# Shaping a minibinder against a thioesterase

The target is a thioesterase from Actinomycetes, or possibly one domain of it. The site spans a stretch of beta sheet and neighboring helices and loops.

Target sequence: MGRTTDRFTPVTSTAHPSFAQLVDLPAYAEQPVPVAFEDNNGHLNVRHYLGIGSEGLDESLVDLGIPMDWPLREGHACFAAEHHVTYLHELRTGDRMSVRVRLLGRSERAAHALVYILDETHERVSAVFEEIFLHIDLSDRRTAPWPADVAANLDRRIAEHAALPFEAATSGSLALR

Starting binder, 63 residues: SFHMDLSNEGMNEQLLAVLKKVAAQYGLDFDKMKAELEGQGKSQEEVVDEIMEFLRKVMEANQ

Predicted complex (target, then binder):
């Protein structure tokens, strides 16, 4: 196939993976859309999408050596620095949702991920969060190199995700430095 | 890059979110703890530090 992939009808720039492609990734933050998160139209209020995506991302990092209580145990944190969000399909109160995560890369002090909010009830992708997050040493509140074991775990997961049989489809707006 | 830098206030906000999740794991009412400290005139930074120290002690007691 070489450089003939551009002969396909390209889904340019914003072609996100399908639900069927993403359900092979582990599911996080599995829950129904709570009534408390409803907007005036019976949909998940847009303000809650970030929190749900963040919850799923945090869960996905636990087995990489980044436990939920990392700030308390070790004095380290992962804090979001940038997001790019695409809303594709509305979730309604009571729809079941999950979060799937694809790690794209890391630098010495940061990481880059795609975070997908799935509508499990209707089998579609509801929203895509592209995120840059930073490793922070809380002793001085500055970015710090990833601990060696965490860096190795991140690299392993990034390599696993790079081998997935579908394109990541990033925004082009975020970059590691 | 300014895109990679977080303000001290922004870090506190994200840290408070983490502390709320940890407090919930131990059945503690984070919003009540935060409100009590704020009612005492504590700054956001003082609130973060005090809740972190309290939760650290709770975690140690449960090991």
């Amino acid at each position: 196939m070489g450089r003939t992939t551009d002969r396909f009808t390209p889904v340019t720039s914003t072609a996100h993976p399908s639900f069927a492609q993403l359900v092979d990734l582990p599911a996080y933050a599995e829950q129904p859309v709570p009534v408390a998160f409803e907007d005036n139209n019976g949909h998940l209020n847009v303000r809650h999408y970030l929190g749900i995506g963040s919850e799923g991302l945090d869960e996905s990092l636990v087995d990489l050596g980044i436990p939920m209580d990392w700030p308390l145990r070790e004095g380290h944190a992962c804090f979001a620095a940038e997001h790019h969000v695409t809303y594709l399909h509305e979730l309604r109160t009571g729809d079941r949702m999950s979060v799937r995560v694809r790690l794209l890369g890391r630098s010495e002090r940061a990481a880059h991920a795609l975070v997908y909010i799935l509508d499990e009830t209707h089998e579609r992708v509801s929203a895509v969060f592209e995120e840059i997050f930073l490793h922070i040493d809380l002793s001085d509140r500055r970015t710090a190199p990833w601990p060696a074991d965490v860096a190795a775990n991140l690299d392993r997961r990034i390599a696993e995700h790079a081998a997935l049989p579908f394109e990541a489809a990033t925004s082009g707006s975020l970059a590691l430095r | 890059s300014f895109h990679m830098d977080l303000s001290n206030e922004g870090m506190n906000e994200q840290l408070l979110a983490v502390l709320k999740k940890v407090a919930a794991q131990y059945g503690l009412d984070f919003d009540k703890m935060k409100a009590e400290l704020e009612g005492q005139g504590k700054s956001q930074e003082e609130v973060v530090d005090e809740i972190m120290e309290f939760l650290r002690k709770v975690m140690e007691a449960n090991q």

All structures here are computed, so every effect on binding is a prediction, not a measurement. Each round alters the template, the best design so far. Target residues are marked as such; all others are the binder's.

## The two contact helices

Round 1. Met52 rests on target Pro71 and Leu72, and Arg56 hydrogen-bonds to that leucine's backbone. Do Met52 to Ser and Arg56 to Asn give the target a stronger predicted partner?

Result: No, a weaker one. Ser52 only grazes target Leu72, and Asn56 touches it without the hydrogen bond. Both may be too short.

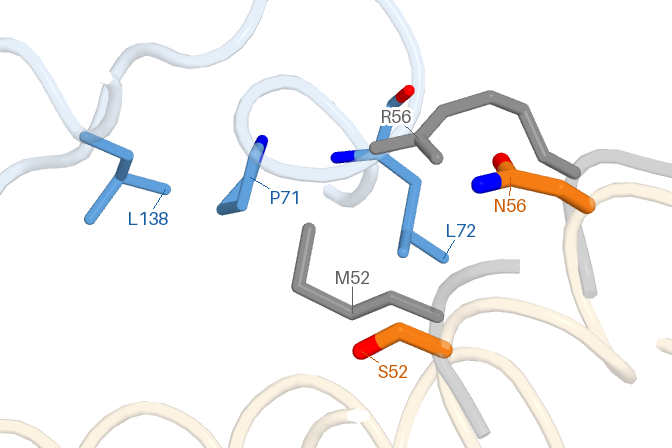
Met52 to Ser and Arg56 to Asn near target Pro71 and Leu72, with old side chains gray, new ones orange and target residues blue. Dashes in these pictures mark polar contacts in a single prediction; some don't hold up in repeat predictions, and the text doesn't count them.

Round 2. Asn12 hydrogen-bonds to target Arg141, while Gln14 lies against target Phe79 and bonds to the backbone of target Ala80. Do Asn12 to Gly and Gln14 to His tighten modeled binding?

Result: No; it is far weaker. His14 still meets target Phe79, but both hydrogen bonds vanish and the binder shifts, suggesting that they help position it.

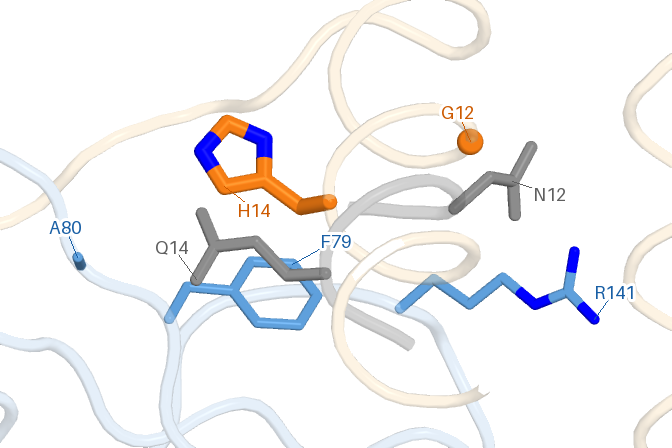
Asn12 to Gly and Gln14 to His near target Phe79, Ala80 and Arg141.

Round 3. Lys21 forms a salt bridge with target Asp58. Does Lys21 to Arg help predicted binding, hurt it, or neither?

Result: It helps, and joins the template. Arg21 keeps the bridge and also meets target Glu55, probably through its longer reach.

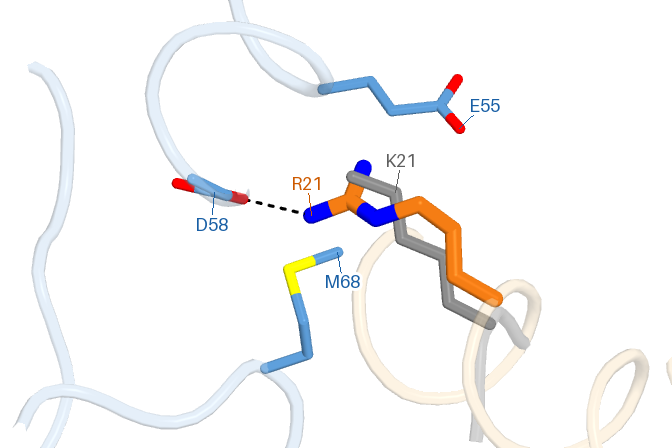
Lys21 to Arg near target Glu55, Asp58 and Met68.

Round 4. Asn12 hydrogen-bonds to target Arg141, and Met59 touches target Asp69 and Leu72. Do Asn12 to Asp and Met59 to Ile make a stronger predicted partner?

Result: Yes, and both are kept. Asp12 forms a salt bridge with target Arg141, while Ile59 retains methionine's contacts. The charge pair is a plausible cause, though neither substitution is tested alone.

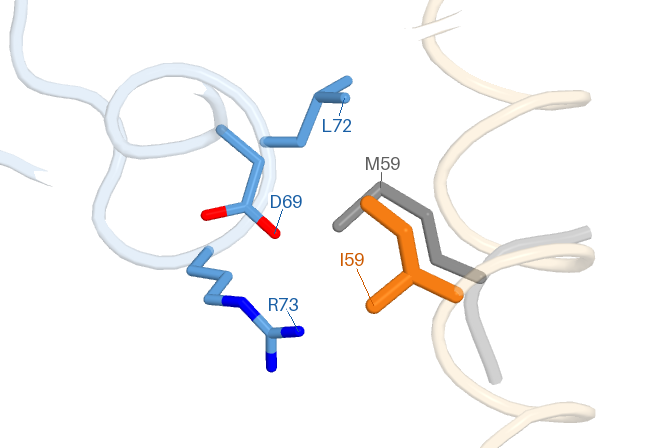
Met59 to Ile near target Asp69, Leu72 and Arg73.

## The binder's loops and first helix

Round 5. Phe2 pairs backbone to backbone with target His83, and Asn8 makes a backbone hydrogen bond with target Arg141. Do Phe2 to Gln and Asn8 to Lys tighten computed binding?

Result: No; it is much weaker. Gln2 bonds instead to the backbone of target Arg177, and Lys8 sits near the likewise positive target Arg141. The binder's N-terminal tail loses several sheet contacts, which may explain the drop.

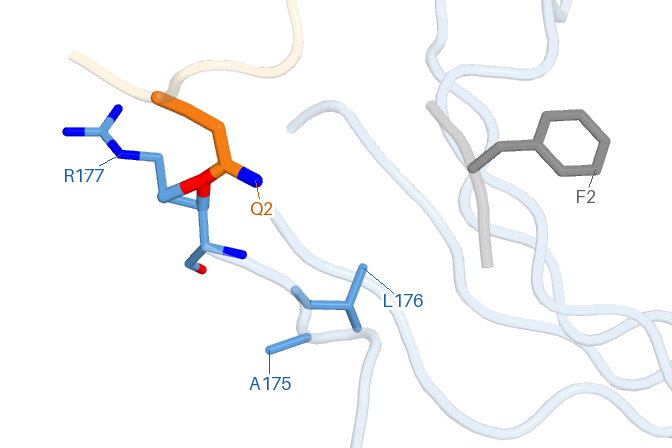
Phe2 to Gln near target Arg177, with the old binder overlaid on the new pose.

Round 6. Met11 nestles against target Phe79, Ile136 and Arg141. Is Met11 to Tyr predicted to help, hurt or be neutral?

Result: It hurts badly. Tyr11 keeps those neighbors and adds target Leu138, but the tail lets go of target His83 and His84. A rigid ring may fit less well than flexible methionine.

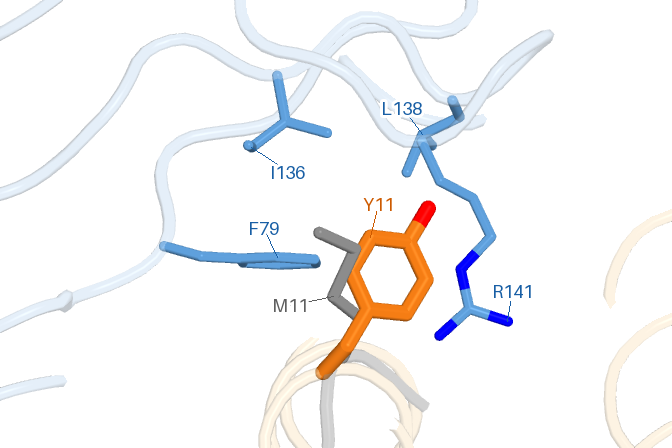
Met11 to Tyr among target Phe79, Ile136, Leu138 and Arg141.

Round 7. Ser43, in a loop, has no lasting target contact. Does Ser43 to Thr make a stronger predicted partner?

Result: No, an equivalent one, so the template stands. Thr43 also stays clear of the target, presumably leaving its extra methyl nothing to do.

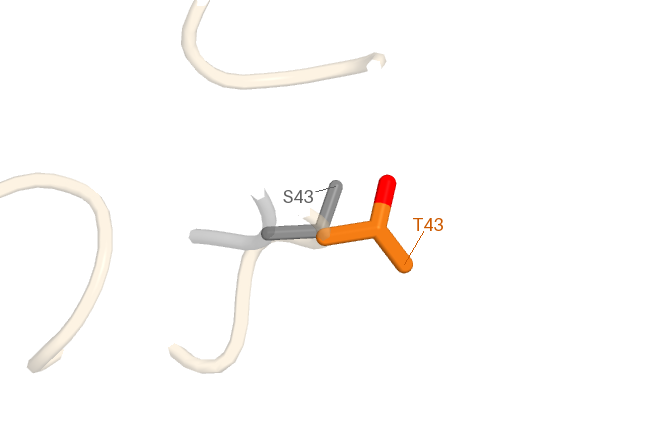
Ser43 to Thr, with no target residue near enough to draw.

Round 8. Phe2 pairs with target His83, Leu6 touches target Ala81, and Met11 meets target Phe79, Ile136 and Arg141. Do Phe2 to Tyr, Leu6 to Arg and Met11 to Trp tighten modeled binding?

Result: No; it is far weaker. Tyr2 moves to target Leu134, Arg6 brushes target Asp140 and Arg141, and Trp11 loses that arginine. Met4 also loses its backbone pairing with target Ala81, so a displaced tail may again be responsible.

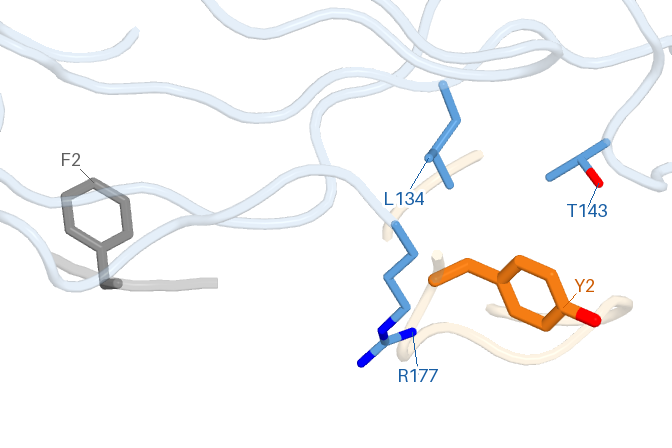
Phe2 to Tyr near target Leu134, with the old binder overlaid on the new pose.

Round 9. Val18 sits on target Pro71. How does Val18 to Phe rate in prediction: helpful, harmful or neutral?

Result: Very harmful. Phe18 adds target Asp69 and Leu72, but Leu15, Leu19 and Arg21 lose target Pro71, Leu72 and Glu55, respectively. The ring seems to crowd out its neighbors.

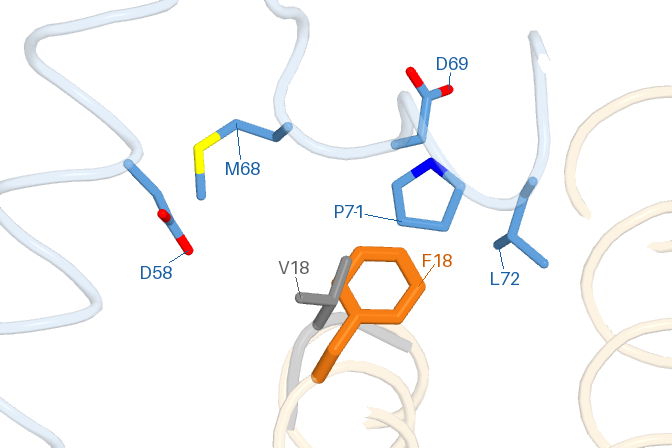
Val18 to Phe near target Asp69, Pro71 and Leu72.

Round 10. Asn8 has its backbone hydrogen bond with target Arg141. Does Asn8 to Leu give the target a stronger predicted partner?

Result: No, a weaker one. Leu8 leans on target Arg141, while the tail leaves target His83 and His84. The contacts do not explain that distant change.

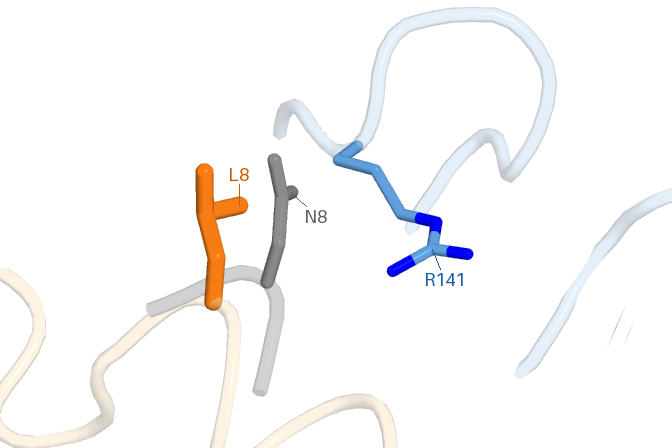
Asn8 to Leu beside target Arg141.

Round 11. Ser1 touches target His84, Phe2 pairs with target His83, and Gln63 grazes target Arg73. Do Ser1 to Lys, Phe2 to Trp and Gln63 to Val tighten computed binding?

Result: No; it is weaker. Lys1 and Val63 find no lasting partners, and Trp2 moves to target Leu134 and Arg177. Lost backbone pairing at binder positions 2 and 4 probably contributes.

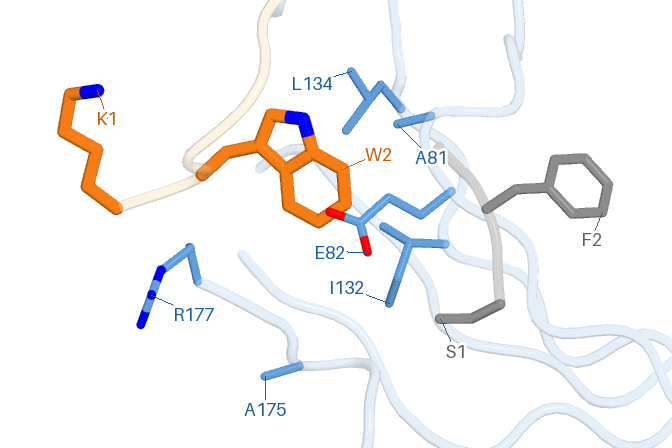
Ser1 to Lys and Phe2 to Trp near target Leu134 and Arg177, with the old binder overlaid on the new pose.

Round 12. Phe2 pairs with target His83, Met11 lies in the patch around target Phe79, and Arg56 touches target Leu72. Are Phe2 to Leu, Met11 to Arg and Arg56 to Gln predicted to help, hurt or be neutral?

Result: They hurt severely. The binder cannot be placed reliably, so its contacts are unknown. Putting a charge into the largely hydrophobic patch is one possible cause.

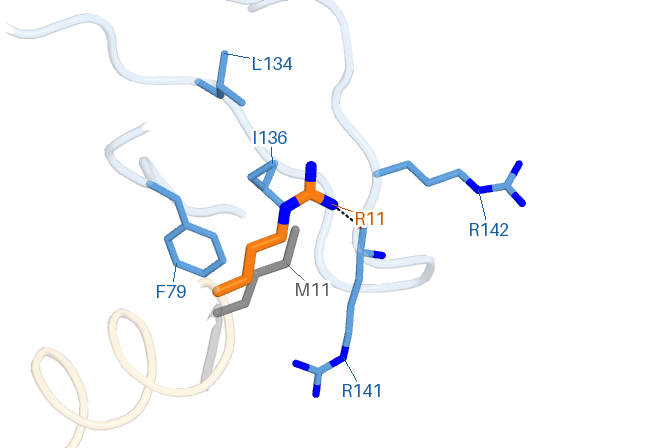
Met11 to Arg with target Phe79, Ile136 and Arg141.

## The charged rim and the Pro71 patch of the target

Round 13. Asn8 bonds with target Arg141, Asp49 has no stable contact, and Gln63 skims target Arg73. Do Asn8 to Lys, Asp49 to Gln and Gln63 to Asp make a stronger predicted partner?

Result: Yes, and all three enter the template. Asp63 forms a salt bridge with target Arg73, Gln49 stays free, and Ser1 gains a hydrogen bond to target Glu82. The bridge may outweigh any repulsion between Lys8 and target Arg141.

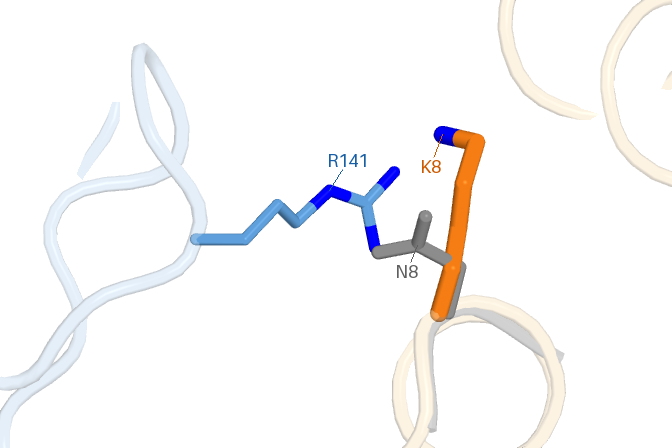
Asn8 to Lys beside target Arg141.

Round 14. Val18 rests on target Pro71. Does Val18 to Ile tighten modeled binding?

Result: No; it is essentially unchanged, and valine stays. Ile18 also reaches target Phe79, so there appears to be room for one more carbon, though little reward.

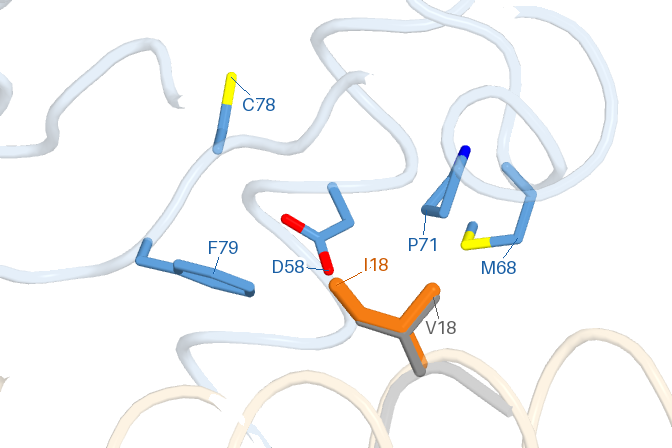
Val18 to Ile near target Pro71 and Phe79.

Round 15. At the same contact with target Pro71, does Val18 to Thr help predicted binding, hurt it, or neither?

Result: Neither, and the template stands. Thr18 lightly touches target Asp58, Met68 and Pro71, while Val22 gains target Met68. Size seems to matter more here than polarity.

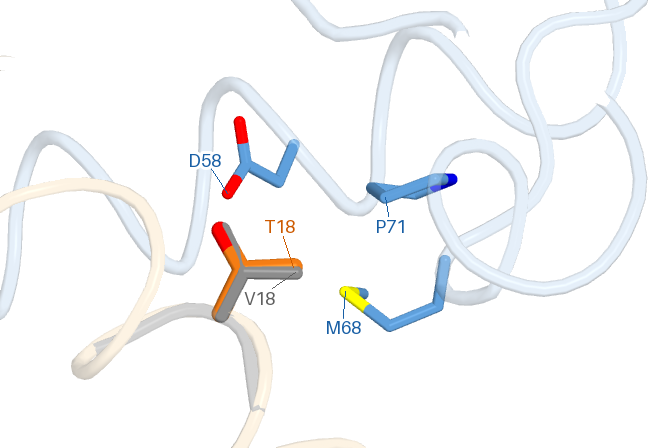
Val18 to Thr near target Asp58, Met68 and Pro71.

Round 16. Arg21 bridges to target Asp58 and lies along target Glu55 and Met68. Does Arg21 to Met make a stronger predicted partner?

Result: No, an equivalent one, and arginine stays. Met21 touches all three without a charge, suggesting that good packing can stand in for the salt bridge.

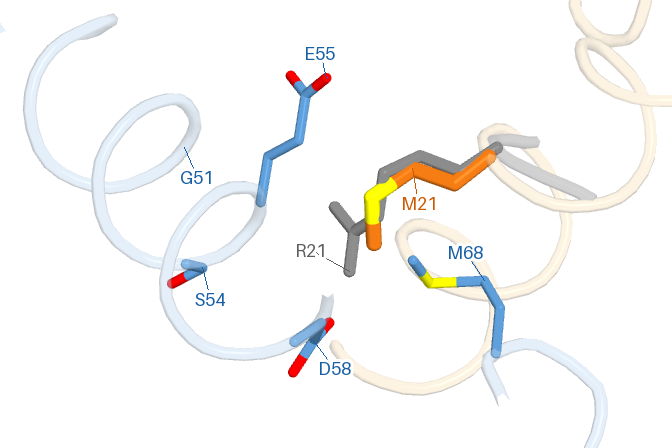
Arg21 to Met near target Glu55, Asp58 and Met68.

## Across the sheet and helices

Round 17. Met4 pairs with the backbone of target Ala81 and touches target Leu50, Ala80 and His83. Met11 occupies the patch around target Phe79, and Ile59 meets target Asp69 and Leu72. Do Met4 to Tyr, Met11 to Tyr and Ile59 to Asp tighten computed binding?

Result: No; it is far weaker. The binder shifts, Tyr4 turns toward target Leu134 and Arg177, and the tail unpairs. Asp59 bridges to target Arg73 but approaches the negative target Asp69. Tyr11 keeps its neighbors, yet is damaging alone and could account for much of the loss.

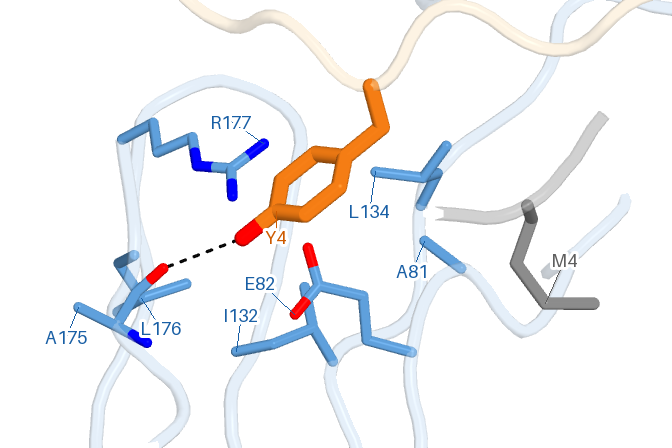
Met4 to Tyr near target Ala81, Leu134 and Arg177, with the old binder overlaid on the new pose.

Round 18. Arg21 and Asp63 bridge to target Asp58 and Arg73, respectively, and Ile59 touches target Asp69 and Leu72. Are Arg21 to Lys, Ile59 to Met and Asp63 to Gln predicted to help, hurt or be neutral?

Result: They hurt. Lys21 keeps its bridge but loses target Met68, and Gln63 gives up the other bridge. Met59 adds a contact with target Arg73, apparently too little to compensate.

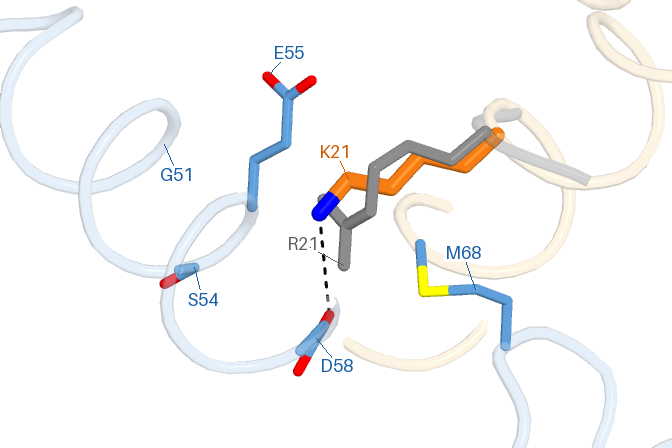
Arg21 to Lys near target Glu55, Asp58 and Met68.

Round 19. Lys8 sits close to the positive target Arg141. Does Lys8 to Asn make a stronger predicted partner?

Result: No, an equivalent one, so lysine stays. Asn8 regains its backbone hydrogen bond to no clear benefit. This suggests that the other substitutions drive the outcomes of rounds 5 and 13.

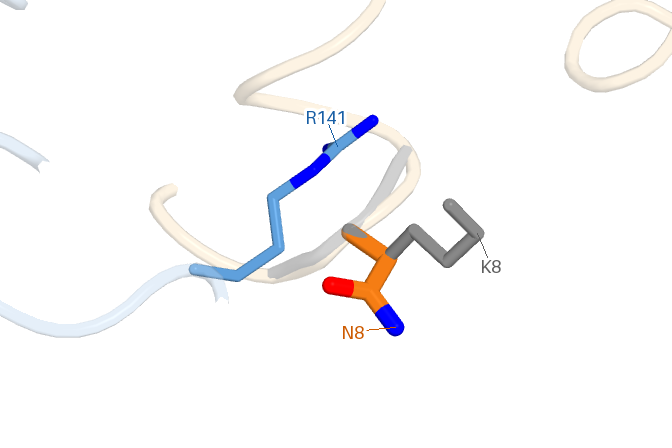
Lys8 to Asn beside target Arg141.

## The whole interface

The best design is the template from round 13, predicted to bind far better than the start. It carries Lys8, Asp12, Arg21, Gln49, Ile59 and Asp63, and its interface is modeled with confidence.

Final sequence: SFHMDLSKEGMDEQLLAVLKRVAAQYGLDFDKMKAELEGQGKSQEEVVQEIMEFLRKVIEAND

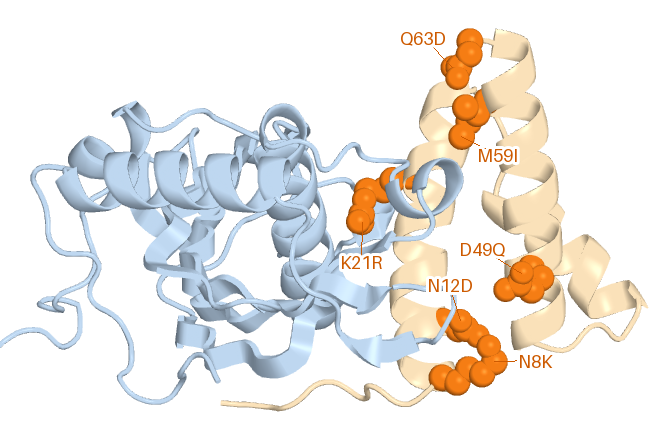
The final complex, with the target pale blue, the binder pale orange and side chains that differ from the start as orange spheres.

What does this target want from a binder? The predictions favor a tail whose Phe2 and Met4 pair with the backbone of target His83 and Ala81. They also favor a hydrophobic center, with flexible Met11 against target Phe79 and Ile136, a compact side chain at position 18, and Leu15, Leu19, Met52 and Ile59 around target Pro71 and Leu72.

At the rim, the favored designs have acidic residues at 12 and 63 facing target Arg141 and Arg73, and keep the hydrogen bonds of Gln14 and Arg56, although none of these is tested alone. Position 21 suits a long side chain that packs well, either arginine or methionine.

The predictions argue against aromatic rings at 11 and 18, leucine at 8, and shortening 52 and 56 together. Their most frequent warning is against changes that pull the tail off the target's sheet, even when new contacts form elsewhere.